The target is an antibiotic biosynthesis monooxygenase from Chloroflexota, or possibly one domain of it. Its binding site combines a helical surface, a loop and the edge of a β-sheet.

Target sequence: MLDRHVRVVARIIAQPDAIDEVRSVLIDLIEPTRQESGCVAYEVLQADDRPAQFVVLEIWATRTDFQQHMESDHFNRAADRLAKVVAETPSILSYTDIS

The starting design is a 79-residue minibinder: SLSSAEKLKIFKIAVAVIVALENEEDPFTDADVELLEIILEKLQEMLEEAEADPGPNNNSMFIKVLISRVRRLLRRYQQ

A model of the two together, with the target as the first chain:
Amino acid sequence: MLDRHVRVVARIIAQPDAIDEVRSVLIDLIEPTRQESGCVAYEVLQADDRPAQFVVLEIWATRTDFQQHMESDHFNRAADRLAKVVAETPSILSYTDIS
Amino acid sequence: SLSSAEKLKIFKIAVAVIVALENEEDPFTDADVELLEIILEKLQEMLEEAEADPGPNNNSMFIKVLISRVRRLLRRYQQ
Repeated sequence: MLDRHVRVVARIIAQPDAIDEVRSVLIDLIEPTRQESGCVAYEVLQADDRPAQFVVLEIWATRTDFQQHMESDHFNRAADRLAKVVAETPSILSYTDIS
Repeated sequence: SLSSAEKLKIFKIAVAVIVALENEEDPFTDADVELLEIILEKLQEMLEEAEADPGPNNNSMFIKVLISRVRRLLRRYQQ
């Protein structure tokens, strides 16, 4: 019946000498992403004990909205900046809320 | 199968080439096209692996975005 919002978890691991750059890229992405009409929630987290590890928690109204986000200029410019400074290829996974 | 280090190198090279050619105003050379085709082949290999063995570090959606950008560049050359 009524489907739930699309929930997304992205994991980004900075190179040890580029933690501040990765943080800056992810912070810059927040406002343009939250302005997308399909963005229900967008939160950027940094691990307390592992400062190179970042997680982005996202909620999109529809799968089409999430797909449009990944095609946006601000997403692709952020991805281009991250490529220079990540220690691992970023992971982007979608989840279904089962609660 | 590709190691994590190999995947990271492919990712970084692909982005660097894609960005450079997206910003290029001159017509693409045959060498540019050959490079794009090599990158496309590598990205397709990465995508096949990601789709065959889904796990917590799966990045198939991101790889598809990169492939789409490469294909768009190749279409510019074919004009």

All structures and binding effects described here are predicted by computation, and none has been measured.

Initially, the binder's first helix lays L8, F11, K12, V15 and V19 along the target between D80 and P90. Its third helix brings M61, F62 and R69 to the target's helical surface. Each step makes substitutions in the parent sequence, meaning the best binder so far, and is judged against it.

What does F62K, in the binder's third helix, do?

Result: Computed binding goes down sharply. F62 rests against the target's F75 and A79, whereas the lysine variant has no reliably predicted binding arrangement. The likely problem is the cost of burying a charge in a nonpolar patch.

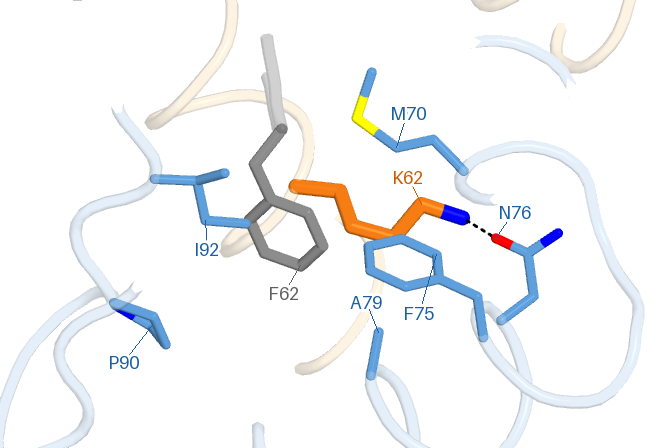
F62K near target F75 and A79, with the old side chain gray, the new one orange and target residues blue. Only one of the repeated predictions is pictured each time, with dashes for its possible hydrogen bonds; the discussion ignores those that don't recur across predictions.

How does F62M/S68R, in the same helix, fare?

Result: The pair outperforms the parent sequence in silico and is carried forward. M62 remains nonpolar and keeps the contacts with target F75 and A79. Where S68 had no lasting partner, R68 forms a salt bridge with target E71. The backbone of binder N58 also gains a hydrogen bond to target S91, N59 reaches T89, and M61 trades M70 for I92. Neither substitution can be credited alone.

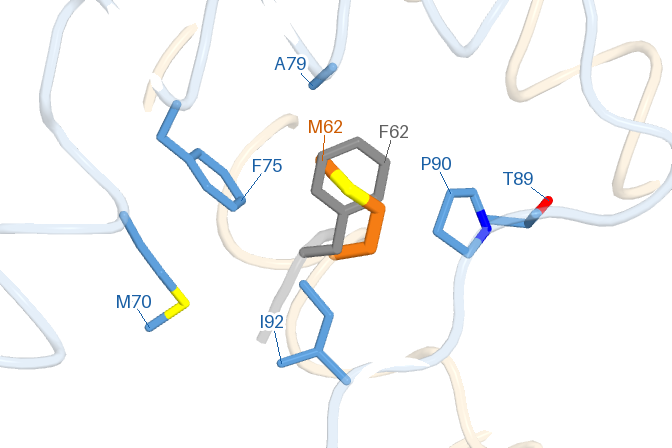
F62M beside target F75, A79 and P90.

What happens with L8F, in the first helix?

Result: The calculation disfavors it. L8 touches target A87 and E88, and phenylalanine adds V86 and T89. However, binder K12 loses its hydrogen bonds to the backbone of target A83 and V86, and binder N57 loses its bond to target R11. The ring may gain surface at the expense of its neighbors' fit.

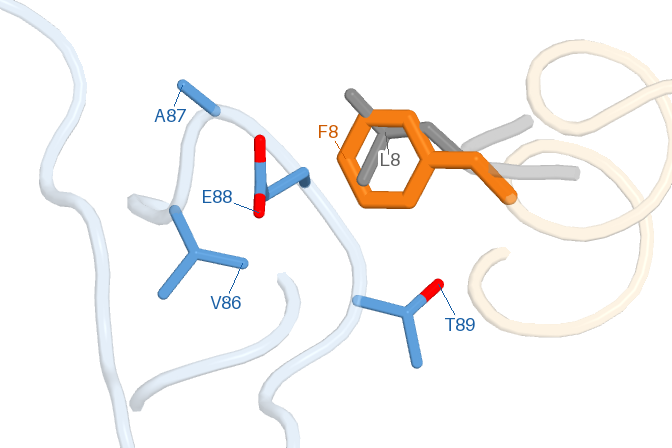
L8F against target V86, A87, E88 and T89.

Does S60A, in the third helix, make a difference?

Result: It is predicted to be harmless but no help, so the parent sequence stays. Neither serine nor alanine keeps in touch with the target, suggesting that the hydroxyl contributes little.

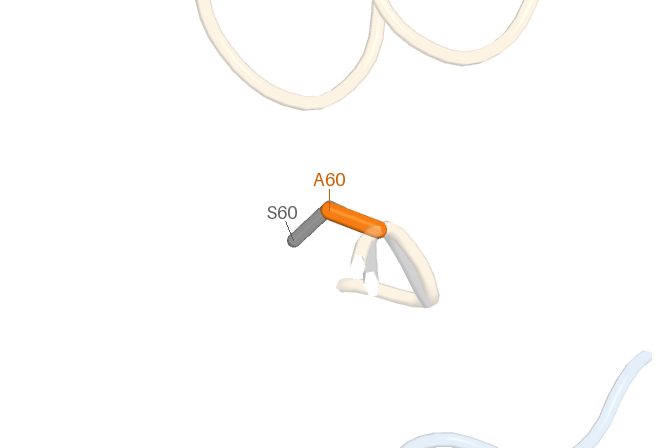
S60A, with no target residue near enough to draw.

What about N59S, in the loop before the third helix?

Result: Computed binding goes up greatly, and S59 joins the parent sequence. Both asparagine and serine lie against target T89, so the contacts do not explain the gain. A smaller polar side chain may simply settle more easily here.

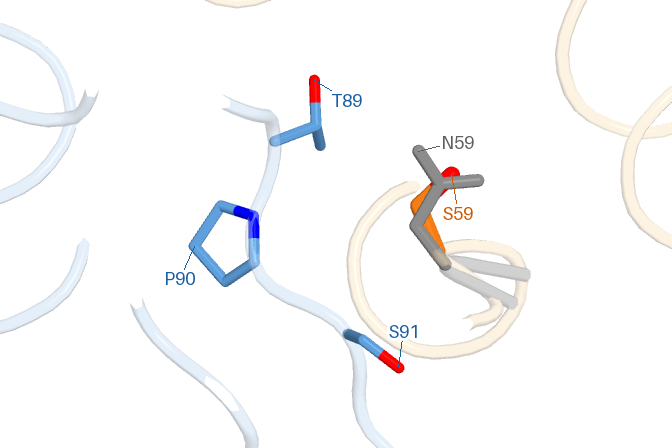
N59S near target T89, P90 and S91.

How does the first helix take L8Y?

Result: It underperforms badly in silico. Tyrosine keeps leucine's contacts with target A87 and E88, adds V86, and hydrogen-bonds to the backbone of A83 and V86. Binder K12 loses its bonds to those same residues, and binder M62 parts from target A79. Both aromatic rings tried at position 8 disrupt K12's bonds, which suggests that leucine's smaller size matters.

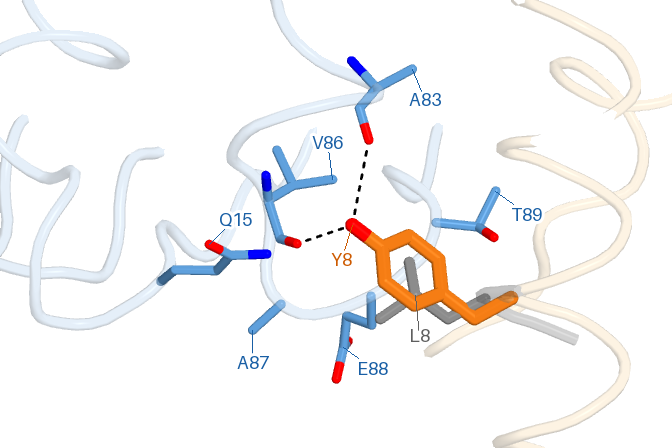
L8Y near target A83, V86, A87 and E88.

What follows from K12Q/M61E, in the first and third helices?

Result: The combination is predicted to be harmful. Q12 holds the backbone of target A83 but lets go of V86. E61 keeps methionine's contact with target I92 but loses F66, and binder R68 fits less closely against target E71. This step alone cannot apportion the blame.

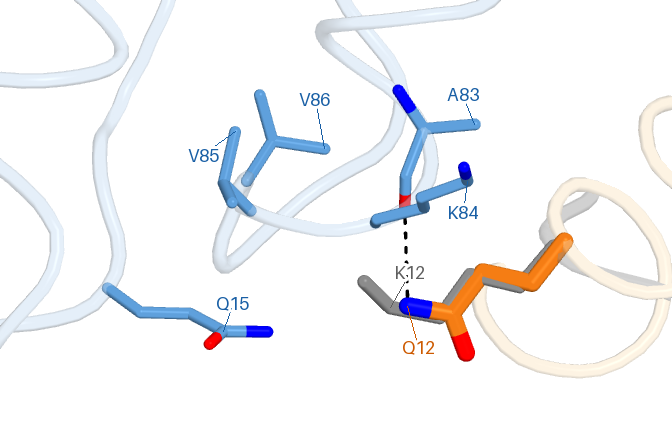
K12Q near target A83, K84, V85 and V86.

And S4K/M61E, in the same two helices?

Result: Computed binding is about level, and the parent sequence stands. S4 had no steady partner, while K4 forms a salt bridge with target E88. E61 touches target M70 and I92 in place of F66 and I92. Binder R68 again loosens against target E71, and binder E22 is no longer close to the like charge of target D80. These changes may offset one another, or each may matter little.

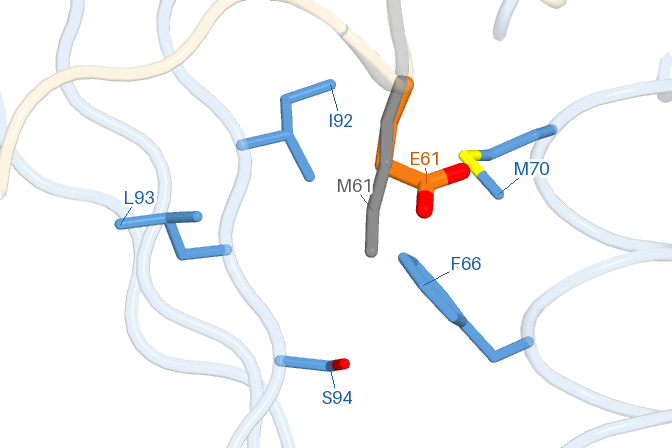
M61E among target F66, M70 and I92.

What is the effect of R69M, in the third helix?

Result: The calculation strongly disfavors it. R69 lies against target N76, hydrogen-bonds to it and forms a salt bridge with D80. With methionine, the placement of the binder becomes uncertain. An uncharged side chain that cannot donate hydrogen bonds probably leaves this polar patch unsatisfied.

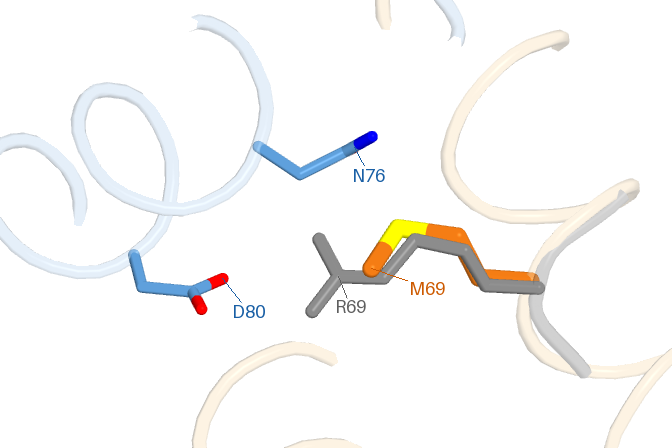
R69M near target N76 and D80, with the variant overlaid on the parent sequence's pose.

Where does F11H/M61W, in the first and third helices, lead?

Result: Computed binding goes down steeply. The more polar H11 keeps phenylalanine's contacts with target A83 and T89 but loses P90. The bulky W61 adds target Q67 and M70 to F66 and I92, while binder K12 loses its hydrogen bonds to the target backbone. Either substitution, or both, could be responsible.

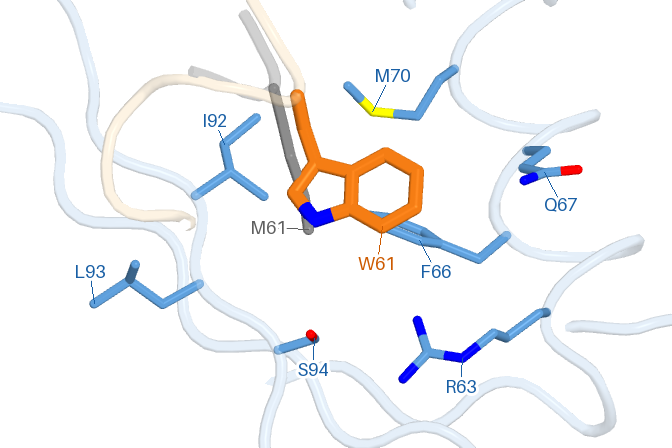
M61W among target F66, Q67, M70 and I92.

What does M61E do by itself?

Result: It is predicted to be harmless, without improving on the parent sequence. Glutamate exchanges target F66 for M70 and keeps I92, presumably through its short carbon chain. This points to K12Q as the likely liability in K12Q/M61E: lysine's reach and charge may suit the target's backbone carbonyls better than glutamine does.

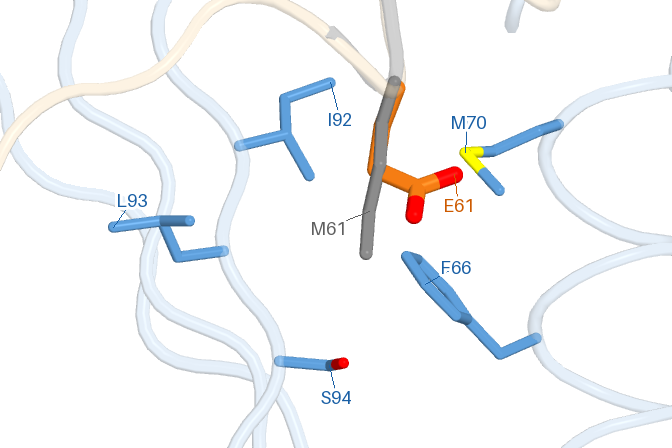
M61E near target F66, M70 and I92.

How does M46Y, in the second helix, compare?

Result: The calculation favors it, and Y46 enters the parent sequence. M46 had no steady contact, but tyrosine leans against target T89 and hydrogen-bonds to it. Binder S59 now bonds to the backbone of target T89 and P90, and binder F11 reaches target V86. The ring and its hydroxyl appear to tighten the fit around this target loop.

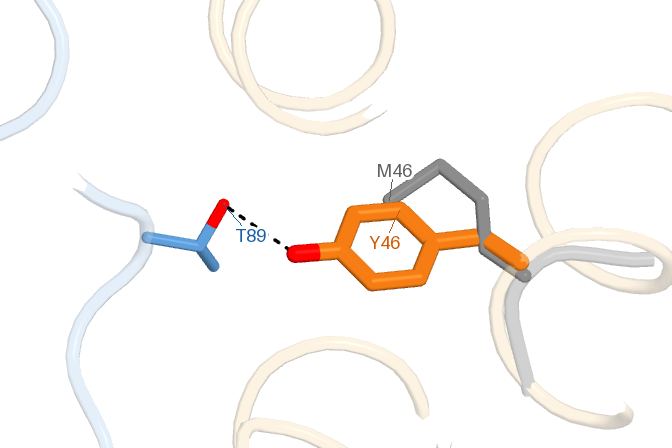
M46Y beside target T89.

What comes of N57A, in the loop before the third helix?

Result: It underperforms in silico. N57 touches target R11, and alanine keeps no contact. Binder N58 also loses its backbone hydrogen bonds to target S91 and I92 and its contact with L93. Binder P56 picks up S91 and L93, and S59 touches S91, apparently without compensating. Asparagine may help align the loop with the target's strand.

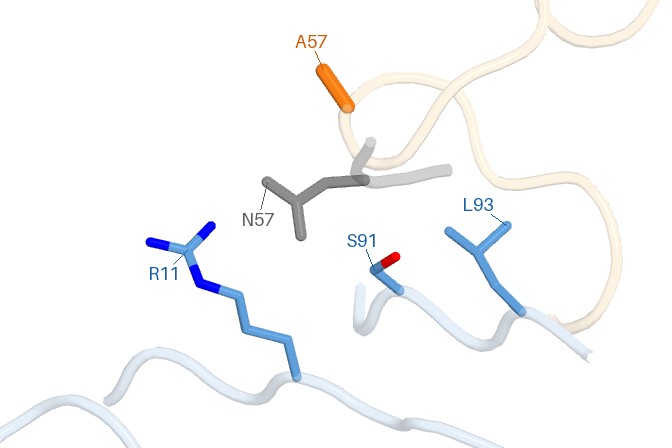
N57A near target R11, S91 and L93.

What does S4K do by itself?

Result: The calculation is indifferent, and S4 stays. Lysine again makes the salt bridge to target E88 that serine cannot. Such a pair at the rim of an interface is probably exposed to water, where it is worth little.

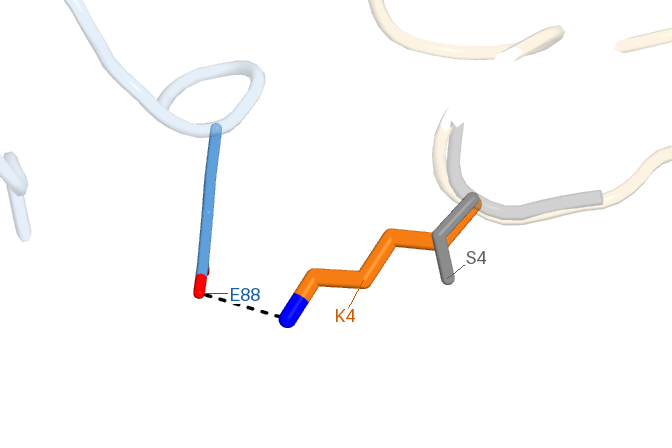
S4K beside target E88.

Does L35A, in the second helix, matter?

Result: Computed binding barely moves, so the parent sequence is kept. Neither leucine nor alanine has a lasting contact with the target, which fits a position outside the interface.

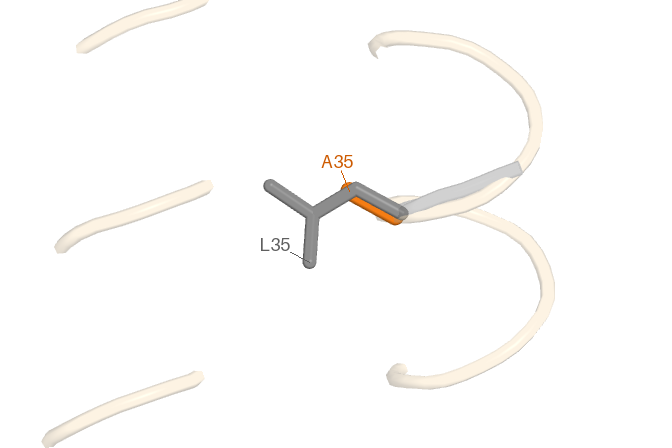
L35A, with no target residue within drawing range.

How does M61E behave now that Y46 is present?

Result: Once more it is predicted to be harmless and is not adopted. As before, glutamate keeps target I92 and swaps F66 for M70, so the contact with F66 seems dispensable.

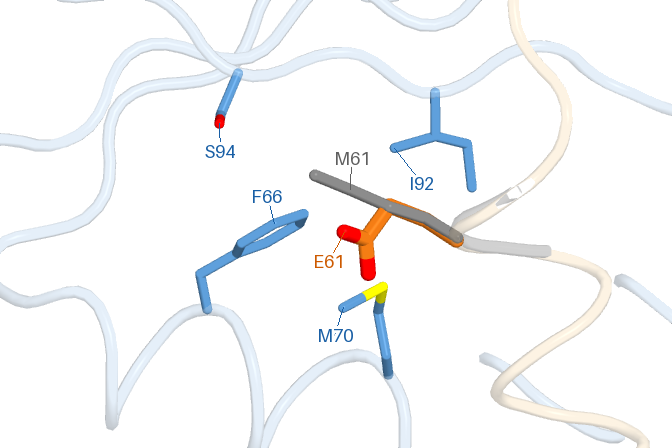
M61E alongside target F66, M70 and I92.

The best design overall carries M46Y/N59S/F62M/S68R. It far outperforms the starting design in silico, and its interface is predicted with confidence.

Final sequence: SLSSAEKLKIFKIAVAVIVALENEEDPFTDADVELLEIILEKLQEYLEEAEADPGPNNSSMMIKVLIRRVRRLLRRYQQ

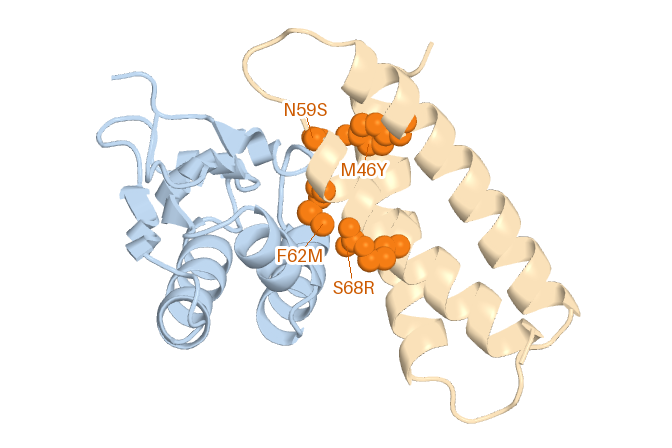
The final complex, with the target pale blue, the binder pale orange and the side chains changed from the start as orange spheres.

What, then, does this target want from a binder? On its helical surface, the predictions favor a nonpolar side chain at binder position 62, against target F75 and A79, and arginine at 69, facing N76 and D80. Binder R68 pairs with target E71, though its benefit was never isolated.

Along the target's loop, they favor leucine at binder position 8, leaving K12 free to bond to the backbone of target A83 and V86. F11 supplies neighboring nonpolar contact and was never tested alone. Around target T89 and the adjoining strand, they favor tyrosine at 46, a small serine at 59, and asparagine at 57, which seems to keep the backbone of binder N58 paired with the target.

The calculations argue against lysine at 62, methionine at 69, aromatic rings at 8, alanine at 57, the F11H/M61W pair and probably glutamine at 12. Binder positions 4, 35 and 60 tolerate the substitutions tried, and 61 accepts glutamate. An added contact is not enough in itself, and those that come at the expense of hydrogen bonds already in place tend to lower computed binding.